The target is late endosomal/lysosomal adaptor and MAPK and MTOR activator 4 from Rhabditomorpha; the sequence shown may be one domain of it.

Target sequence: MAVDTTFAFLSKIPDQCGYLVISDGAIVKSDGELSNREATMAIVEKILSNTNSGALPSSKFYQITVSYTDHFYTIIESGRYTFVVKRKLHA

Starting binder, a nanobody, with both chains numbered sequentially from their first residue: EVQLVESGGGLVQPGGSLRLSCVGSGRTDSIDEWGWYRQAPGQEPEFLARIIWNGTINYADSVKGRFTISRDLAKSTVYLQMDYLKPEDTAVYYCNALSFRRFEVAWGQGTQVTVSS

Structure prediction before any mutation:
Amino acid sequence: MAVDTTFAFLSKIPDQCGYLVISDGAIVKSDGELSNREATMAIVEKILSNTNSGALPSSKFYQITVSYTDHFYTIIESGRYTFVVKRKLHA
Amino acid sequence: EVQLVESGGGLVQPGGSLRLSCVGSGRTDSIDEWGWYRQAPGQEPEFLARIIWNGTINYADSVKGRFTISRDLAKSTVYLQMDYLKPEDTAVYYCNALSFRRFEVAWGQGTQVTVSS
């Protein structure tokens, strides 16, 4: 149906080398280095659970960035979807 | 939808400076990230700089210290100040904008920068 075209913009993100789209605890689309990475989804879900636990003085967040020396991940909640995008960091 | 238009390219001598502009129009209020890239003939596109909604800036090592990204949110405009230009900086320079909220990546049409004596 229209689901694959809905996420087509992810392939246009510069420097991306893989992505996940998560909805209701399931990978609904994935590509590249993150293709079908259930273990990566589990880690992201744990991160999101801890940020929503109330341990931090925040009622809402939009984006989490996890940075390494040569790459980073952008984790975004947007509507019913969680996007996880691996990006090259040309350091 | 977002439309982007680059300007400020041109011919400059080695060691010179240029300031590129990228003007956004349309639904620019939801942009998560602005970026600058370049492509020389026969090469893959090269990342130069990005500025994220929270103000975080990254530069490619090849341009760090010579190029500066900045933005004017009231004008929906992003800039690339390029100093100490070298012949290897010759390329078409592109800006882009990314919005996860709108499921959108927009690219400008590019502006030519030529560094030659």

All structures and binding effects described here were computed with a model; none was measured.

## Step 1: Leu98Thr + Phe100Tyr + Phe103Asp

Three mutations were made together in the binder's CDR3: Leu98Thr + Phe100Tyr + Phe103Asp. The predicted outcome for binding was a large decline, and the starting design was kept. Leu98 had packed on target Phe9 and Ile13. Phe100 had reached Phe9, Leu10, Ile13, Ile76, Phe83 and Val85, and Phe103 had covered Thr6, Phe9, Tyr81 and Phe83. The model found no reliable placement for the variant, so its new contacts cannot be read. A likely reason is that all three changes put polar groups, one of them charged, against a largely greasy surface; their separate shares are unknown.

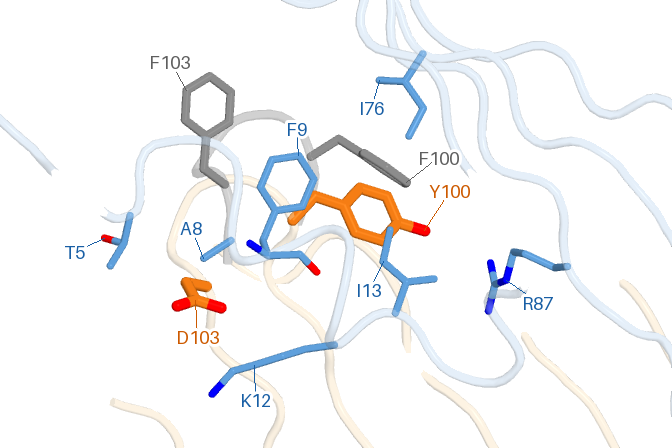
Close-up of Phe100Tyr and Phe103Asp, with old side chains gray, new ones orange and target residues, including Phe9, Ile13 and Ile76, blue. In every panel, a dashed line is a polar contact in that particular model; some don't hold up in repeat predictions, and the text doesn't count them.

## Step 2: Arg50Leu + Leu98Lys + Phe103Tyr

Here Arg50Leu in CDR2, with Leu98Lys + Phe103Tyr in CDR3, lowered predicted binding by a wide margin. The starting design remained the best so far. Arg50 had formed a salt bridge with target Asp15 and packed on Phe72, although it also sat near the like-charged Arg87. Leu98 and Phe103 had lain on the hydrophobic patch around Phe9. The variant's pose was again too uncertain to show what replaced these contacts. Leucine cannot pair with Asp15, and lysine brings charge to a greasy spot, so either may have contributed; the trial does not separate them.

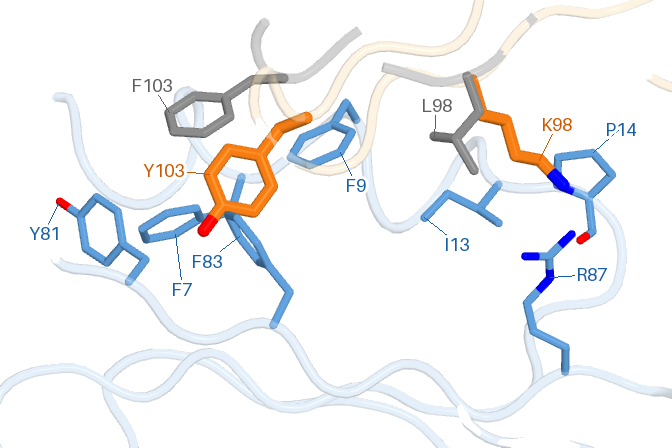
Close-up of Leu98Lys and Phe103Tyr laid onto the earlier design's pose, near target Phe9, Ile13, Tyr81 and Phe83.

## Step 3: Asp32Leu + Arg50Gly + Ser99Asp

Predicted binding with Asp32Leu + Arg50Gly + Ser99Asp worsened sharply, and the mutations were not carried forward. Asp32, in CDR1, had hydrogen-bonded to and packed on target Tyr62. Arg50 had supplied the salt bridge to Asp15 and contact with Phe72, while Ser99, in CDR3, had only grazed Phe9. No dependable pose emerged for the variant. Glycine has no side chain with which to replace arginine's charge or reach, a plausible contributor to the loss, though the other two mutations may also have mattered.

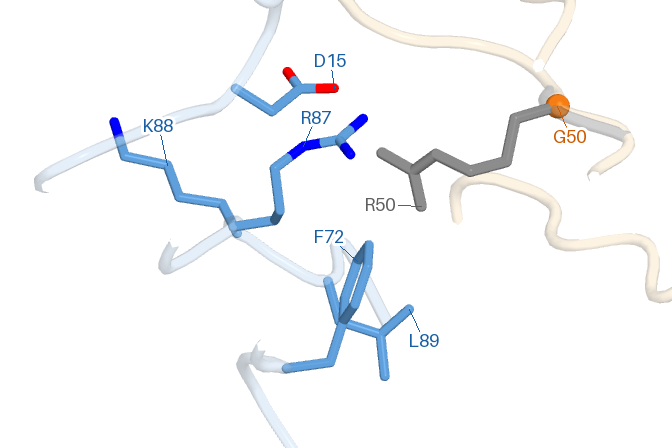
Close-up of Arg50Gly laid onto the earlier design's pose, near target Asp15, Phe72 and Arg87.

## Step 4: Arg101Ser + Phe103Arg + Val105Pro

In the presence of Arg101Ser + Phe103Arg + Val105Pro, all in CDR3, predicted binding to the target appeared diminished. The starting design stayed in place. Arg103 kept contact with target Phe9 and Phe83 and gained hydrogen bonds to Ser78, including its backbone, but lost Thr6 and Tyr81. Pro105 kept Phe9 and Lys12 but lost Ile13. Position 101 had little contact before or after. Elsewhere, Leu98 lost Phe9 and Phe100 lost Phe83. The new polar contacts probably did not repay the lost hydrophobic packing, but the responsible mutation cannot be identified.

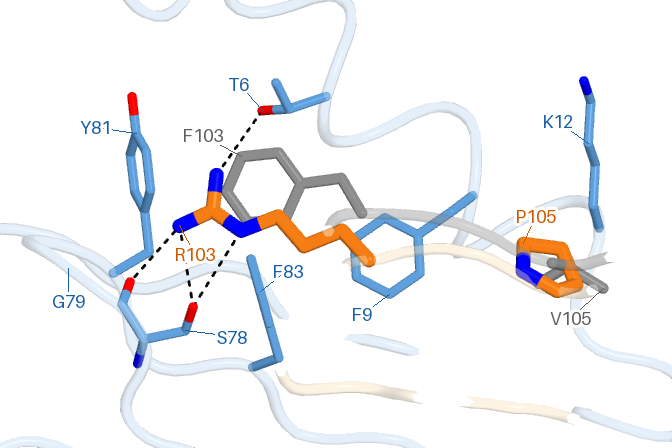
Close-up of Phe103Arg and Val105Pro near target Phe9, Lys12, Ser78 and Phe83.

## Step 5: Asp32Leu + Trp53Gln + Tyr59Thr

The Asp32Leu + Trp53Gln + Tyr59Thr variant was compared with the best design so far. Its predicted binding was judged equivalent, and the starting design was retained. Leu32 gave up the hydrogen bond to target Tyr62 but packed on both Tyr62 and Ile76. In CDR2, Gln53 only brushed Tyr62 and Gln63, on which Trp53 had packed. Position 59, also in CDR2, had no steady target contact with either residue. The hydrophobic contacts gained by Leu32 may have offset the weaker ones at position 53, though the combined result cannot confirm this.

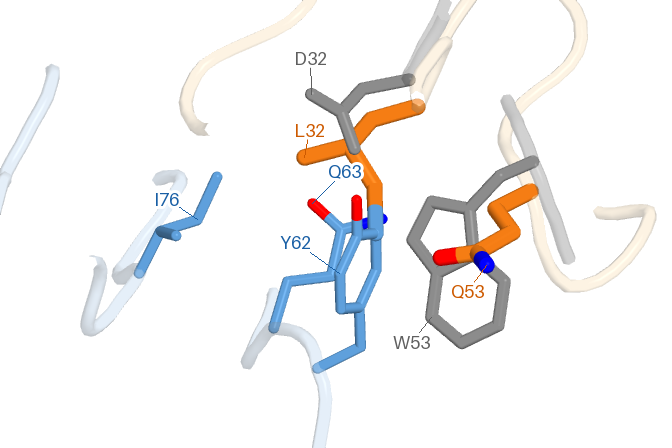
Close-up of Asp32Leu and Trp53Gln near target Tyr62, Gln63 and Ile76.

## Step 6: Tyr59His

A single mutation was made in the binder's CDR2: Tyr59His. The predicted outcome for binding was no change, so the starting design was kept. Neither tyrosine nor histidine at this position held a steady contact with the target. Nearby shifts did occur: Asp32 lost both its hydrogen bond to and its packing on target Tyr62, and Leu98 lost Phe9. Since the prediction held despite this, those particular contacts probably contributed little to it.

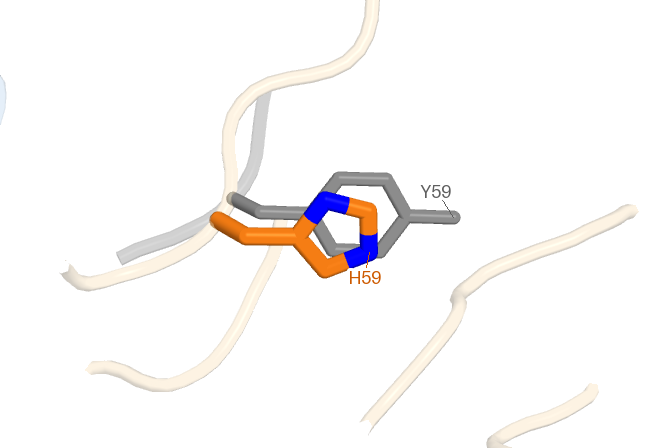
Close-up of Tyr59His, with no target residue close enough to be drawn.

## Step 7: Trp53Arg

Here Trp53Arg, in CDR2, raised predicted binding, and the variant became the best design so far. Trp53 had packed on target Tyr62 and Gln63; Arg53 kept Tyr62 but lost Gln63. Leu98 also lost its contact with Phe9. The contact list therefore became shorter and does not account for the gain. One possibility is that arginine suits this edge better because it can rest on an aromatic ring while its charge stays in water.

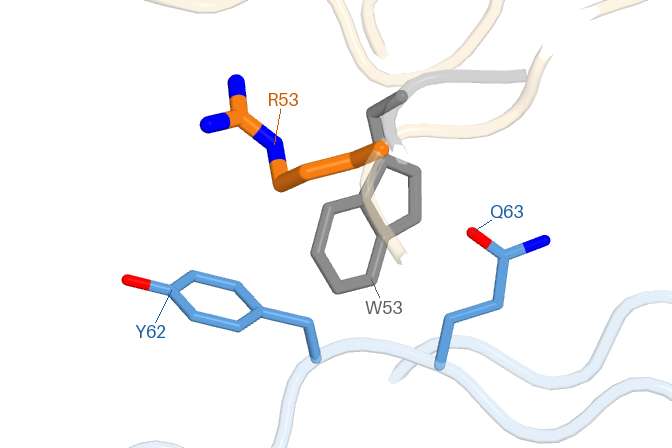
Close-up of Trp53Arg near target Tyr62 and Gln63.

## Step 8: Phe103Lys

Predicted binding with Phe103Lys, in CDR3, improved, and the mutation was carried forward alongside Arg53. Before the change, Phe103 packed on target Phe9, Tyr81 and Phe83. Lys103 kept Phe9 and Tyr81, left Phe83, and added Thr6 and Phe7. Lysine's long hydrocarbon chain can lie along hydrophobic residues while its charged end remains exposed to water, which may suit this position better than a wholly greasy ring.

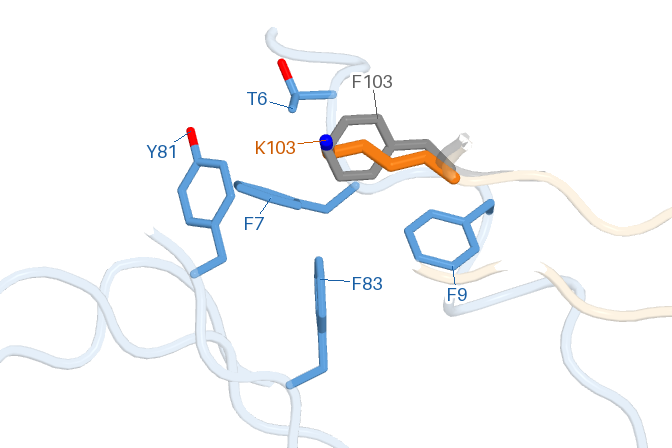
Close-up of Phe103Lys near target Thr6, Phe7, Phe9, Tyr81 and Phe83.

## Step 9: Ile52Thr

In the presence of Ile52Thr, in CDR2, predicted binding to the target appeared unaffected. The design carrying Arg53 and Lys103 remained the best so far. Ile52 had packed on target Phe72, whereas Thr52 packed on Gln63. Neighboring Asn54 also gained a hydrogen bond to the backbone of Gln63. A hydrophobic contact was thus exchanged for more polar ones, and the two arrangements may roughly balance.

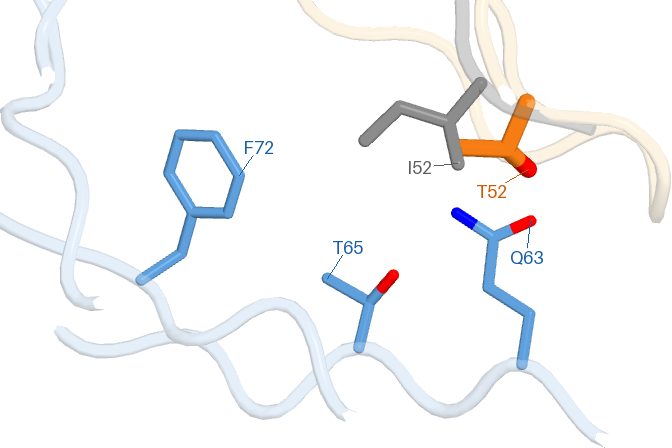
Close-up of Ile52Thr near target Gln63, Thr65 and Phe72.

## Step 10: Asn54Ile

The Asn54Ile variant, changed in CDR2, was compared with the best design so far. Its predicted binding was judged worse, and asparagine was retained. Asn54 had formed a hydrogen bond to target Thr65; Ile54 had no steady contact with the target. The likely cost was twofold: a polar interaction disappeared, and a greasy side chain was left without a partner.

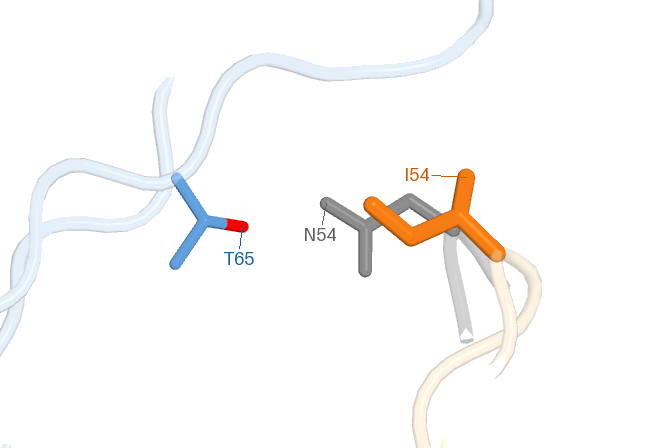
Close-up of Asn54Ile near target Thr65.

## Step 11: Phe100Leu

A single mutation was made in the binder's CDR3: Phe100Leu. The predicted outcome for binding was a decline, and phenylalanine was kept. Phe100 had packed on target Phe9, Leu10, Ile13, Thr74, Ile76, Phe83 and Val85. Leu100 retained only Ile76 from that group and added Gln63. Lys103 also lost Thr6 and Phe7, while Arg50 gained a hydrogen bond to the backbone of Lys88. Leucine is hydrophobic but smaller and not aromatic, so it probably filled this broad pocket less well.

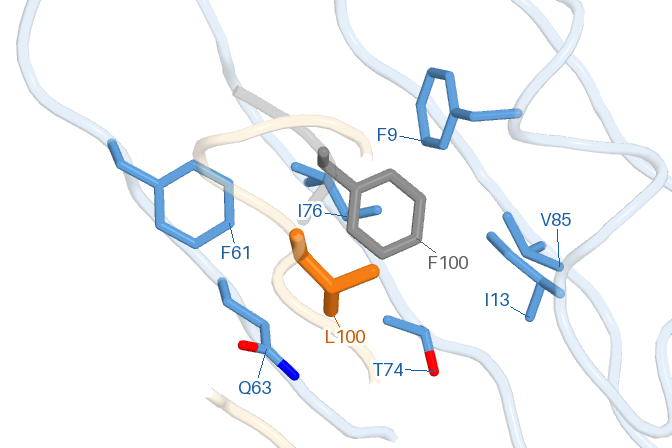
Close-up of Phe100Leu near target Phe9, Ile13, Gln63, Ile76 and Val85.

## Step 12: Asp32Gly + Glu33Asp + Arg50Thr

Here Asp32Gly + Glu33Asp in CDR1, with Arg50Thr in CDR2, lowered predicted binding greatly. The best design so far was unchanged. In that design, Asp32 packed on target Ile76, Glu33 formed a salt bridge with Arg87, and Arg50 paired with Asp15 while packing on Phe72. The variant had no trustworthy pose. Aspartate keeps glutamate's charge on a shorter side chain, while threonine removes arginine's charge altogether. Weakened charge pairing is thus a reasonable suspect, without showing which mutation did the harm.

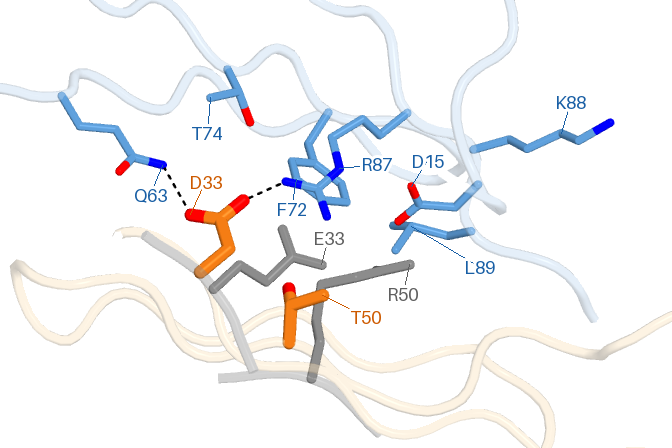
Close-up of Glu33Asp and Arg50Thr near target Asp15, Phe72 and Arg87.

## Step 13: Lys103Gln

Predicted binding with Lys103Gln, in CDR3, held steady, and lysine was kept. Lys103 had packed on target Thr6, Phe7, Phe9 and Tyr81; Gln103 retained Phe7 and Phe9 only. Glutamine is also polar and flexible but carries no charge. The positive charge at this position therefore seems unnecessary to the prediction.

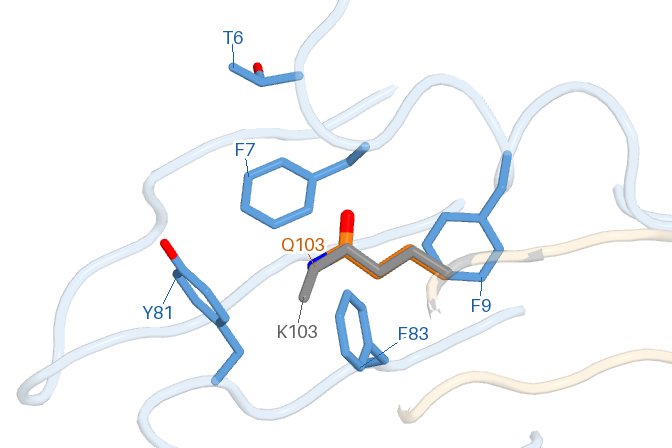
Close-up of Lys103Gln near target Thr6, Phe7, Phe9 and Tyr81.

## Step 14: Val105Ile

In the presence of Val105Ile, in CDR3, predicted binding to the target appeared unaffected, and valine stayed. Val105 had packed on target Phe9, Lys12 and Ile13; Ile105 kept Lys12 and Ile13 but not Phe9. The framework residue Tyr37 also lost its hydrogen bond to Asp15. The two side chains are similar in size and equally nonpolar, which probably explains why they were interchangeable here.

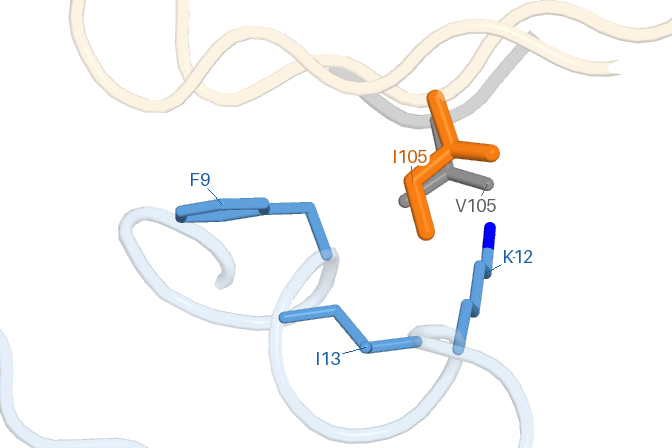
Close-up of Val105Ile near target Phe9, Lys12 and Ile13.

## Step 15: Ile52Thr + Asn54Gly + Arg102Glu

The Ile52Thr + Asn54Gly + Arg102Glu variant was compared with the best design so far. Its predicted binding was judged far better, and all three mutations were carried forward. In CDR2, Thr52 exchanged target Phe72 for Gln63, while Gly54 lost the hydrogen bond to Thr65 and only grazed Tyr62. In CDR3, position 102 had no steady target contact before or after. Tyr37 lost its hydrogen bond to Asp15. These contacts do not explain the large gain. Ile52Thr alone had been neutral, so the benefit may lie in Asn54Gly, Arg102Glu or the combination.

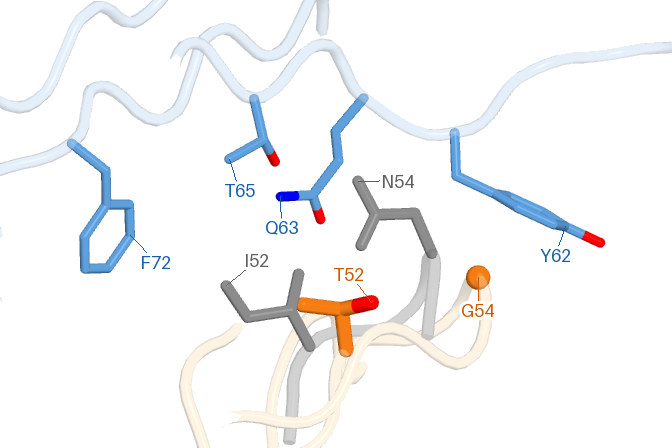
Close-up of Ile52Thr and Asn54Gly near target Tyr62, Gln63, Thr65 and Phe72.

## Step 16: Lys103Trp

A single mutation was made in the binder's CDR3: Lys103Trp. The predicted outcome for binding was a decline, and lysine was kept. Trp103 retained target Thr6, Phe7, Phe9 and Tyr81, and added packing on Phe83 and a hydrogen bond to Ser78. Thr52, however, lost its contact with Gln63. More local contacts did not mean better predicted binding; a bulky aromatic ring may simply suit this position poorly.

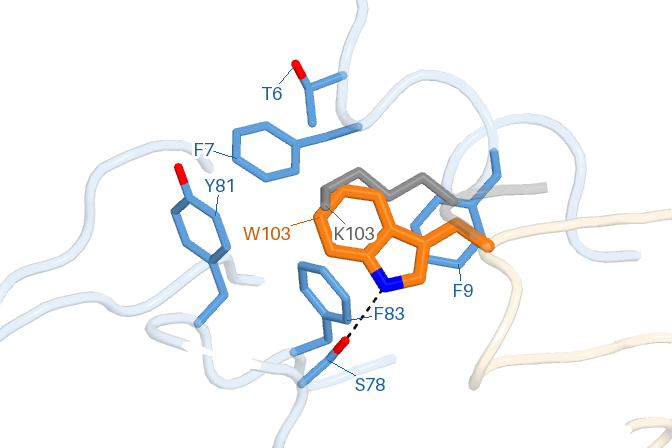
Close-up of Lys103Trp near target Phe7, Phe9, Ser78, Tyr81 and Phe83.

## Final design

The best design overall was the one from step 15. It differs from the start by Ile52Thr + Trp53Arg + Asn54Gly + Arg102Glu + Phe103Lys, and its predicted binding was far better.

Final binder sequence: EVQLVESGGGLVQPGGSLRLSCVGSGRTDSIDEWGWYRQAPGQEPEFLARITRGGTINYADSVKGRFTISRDLAKSTVYLQMDYLKPEDTAVYYCNALSFREKEVAWGQGTQVTVSS

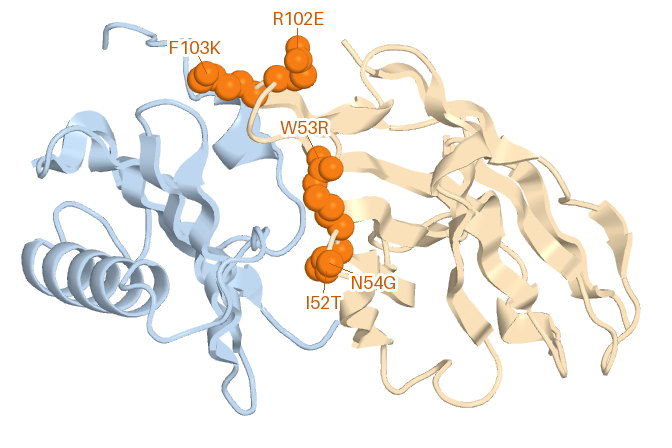
The whole final complex, with the target pale blue, the binder pale orange and the side chains that differ from the start shown as orange spheres.

## What this target wants from a binder

The predictions favor a hydrophobic CDR3 core flanked by charge pairs. Position 100 carries the center: phenylalanine fills the pocket formed by target Phe9, Leu10, Ile13, Ile76, Phe83 and Val85, and leucine did worse. Position 105 favors a small nonpolar side chain, with valine and isoleucine equivalent. Leucine at 98 is best kept, since its polar replacements appeared only in failing combinations, although its own share is unproven.

Arginine at 50, facing Asp15, and glutamate at 33, facing Arg87, also look worth keeping. Every combination that removed Arg50 fell sharply, but none tested it alone.

At the edges, less grease was favored. Position 103 suits lysine or glutamine better than phenylalanine or tryptophan; aspartate, tyrosine and arginine were tried there only in losing combinations. Arginine is preferred to tryptophan at 53. Position 52 accepts isoleucine or threonine, and 54 should avoid isoleucine. Glycine at 54 and glutamate at 102 belong to the strongest combination, but their individual effects remain unresolved. Position 59 tolerated histidine, so it offers little leverage. Contact counts alone are a poor guide: some predicted gains came with fewer contacts, and one loss came with more.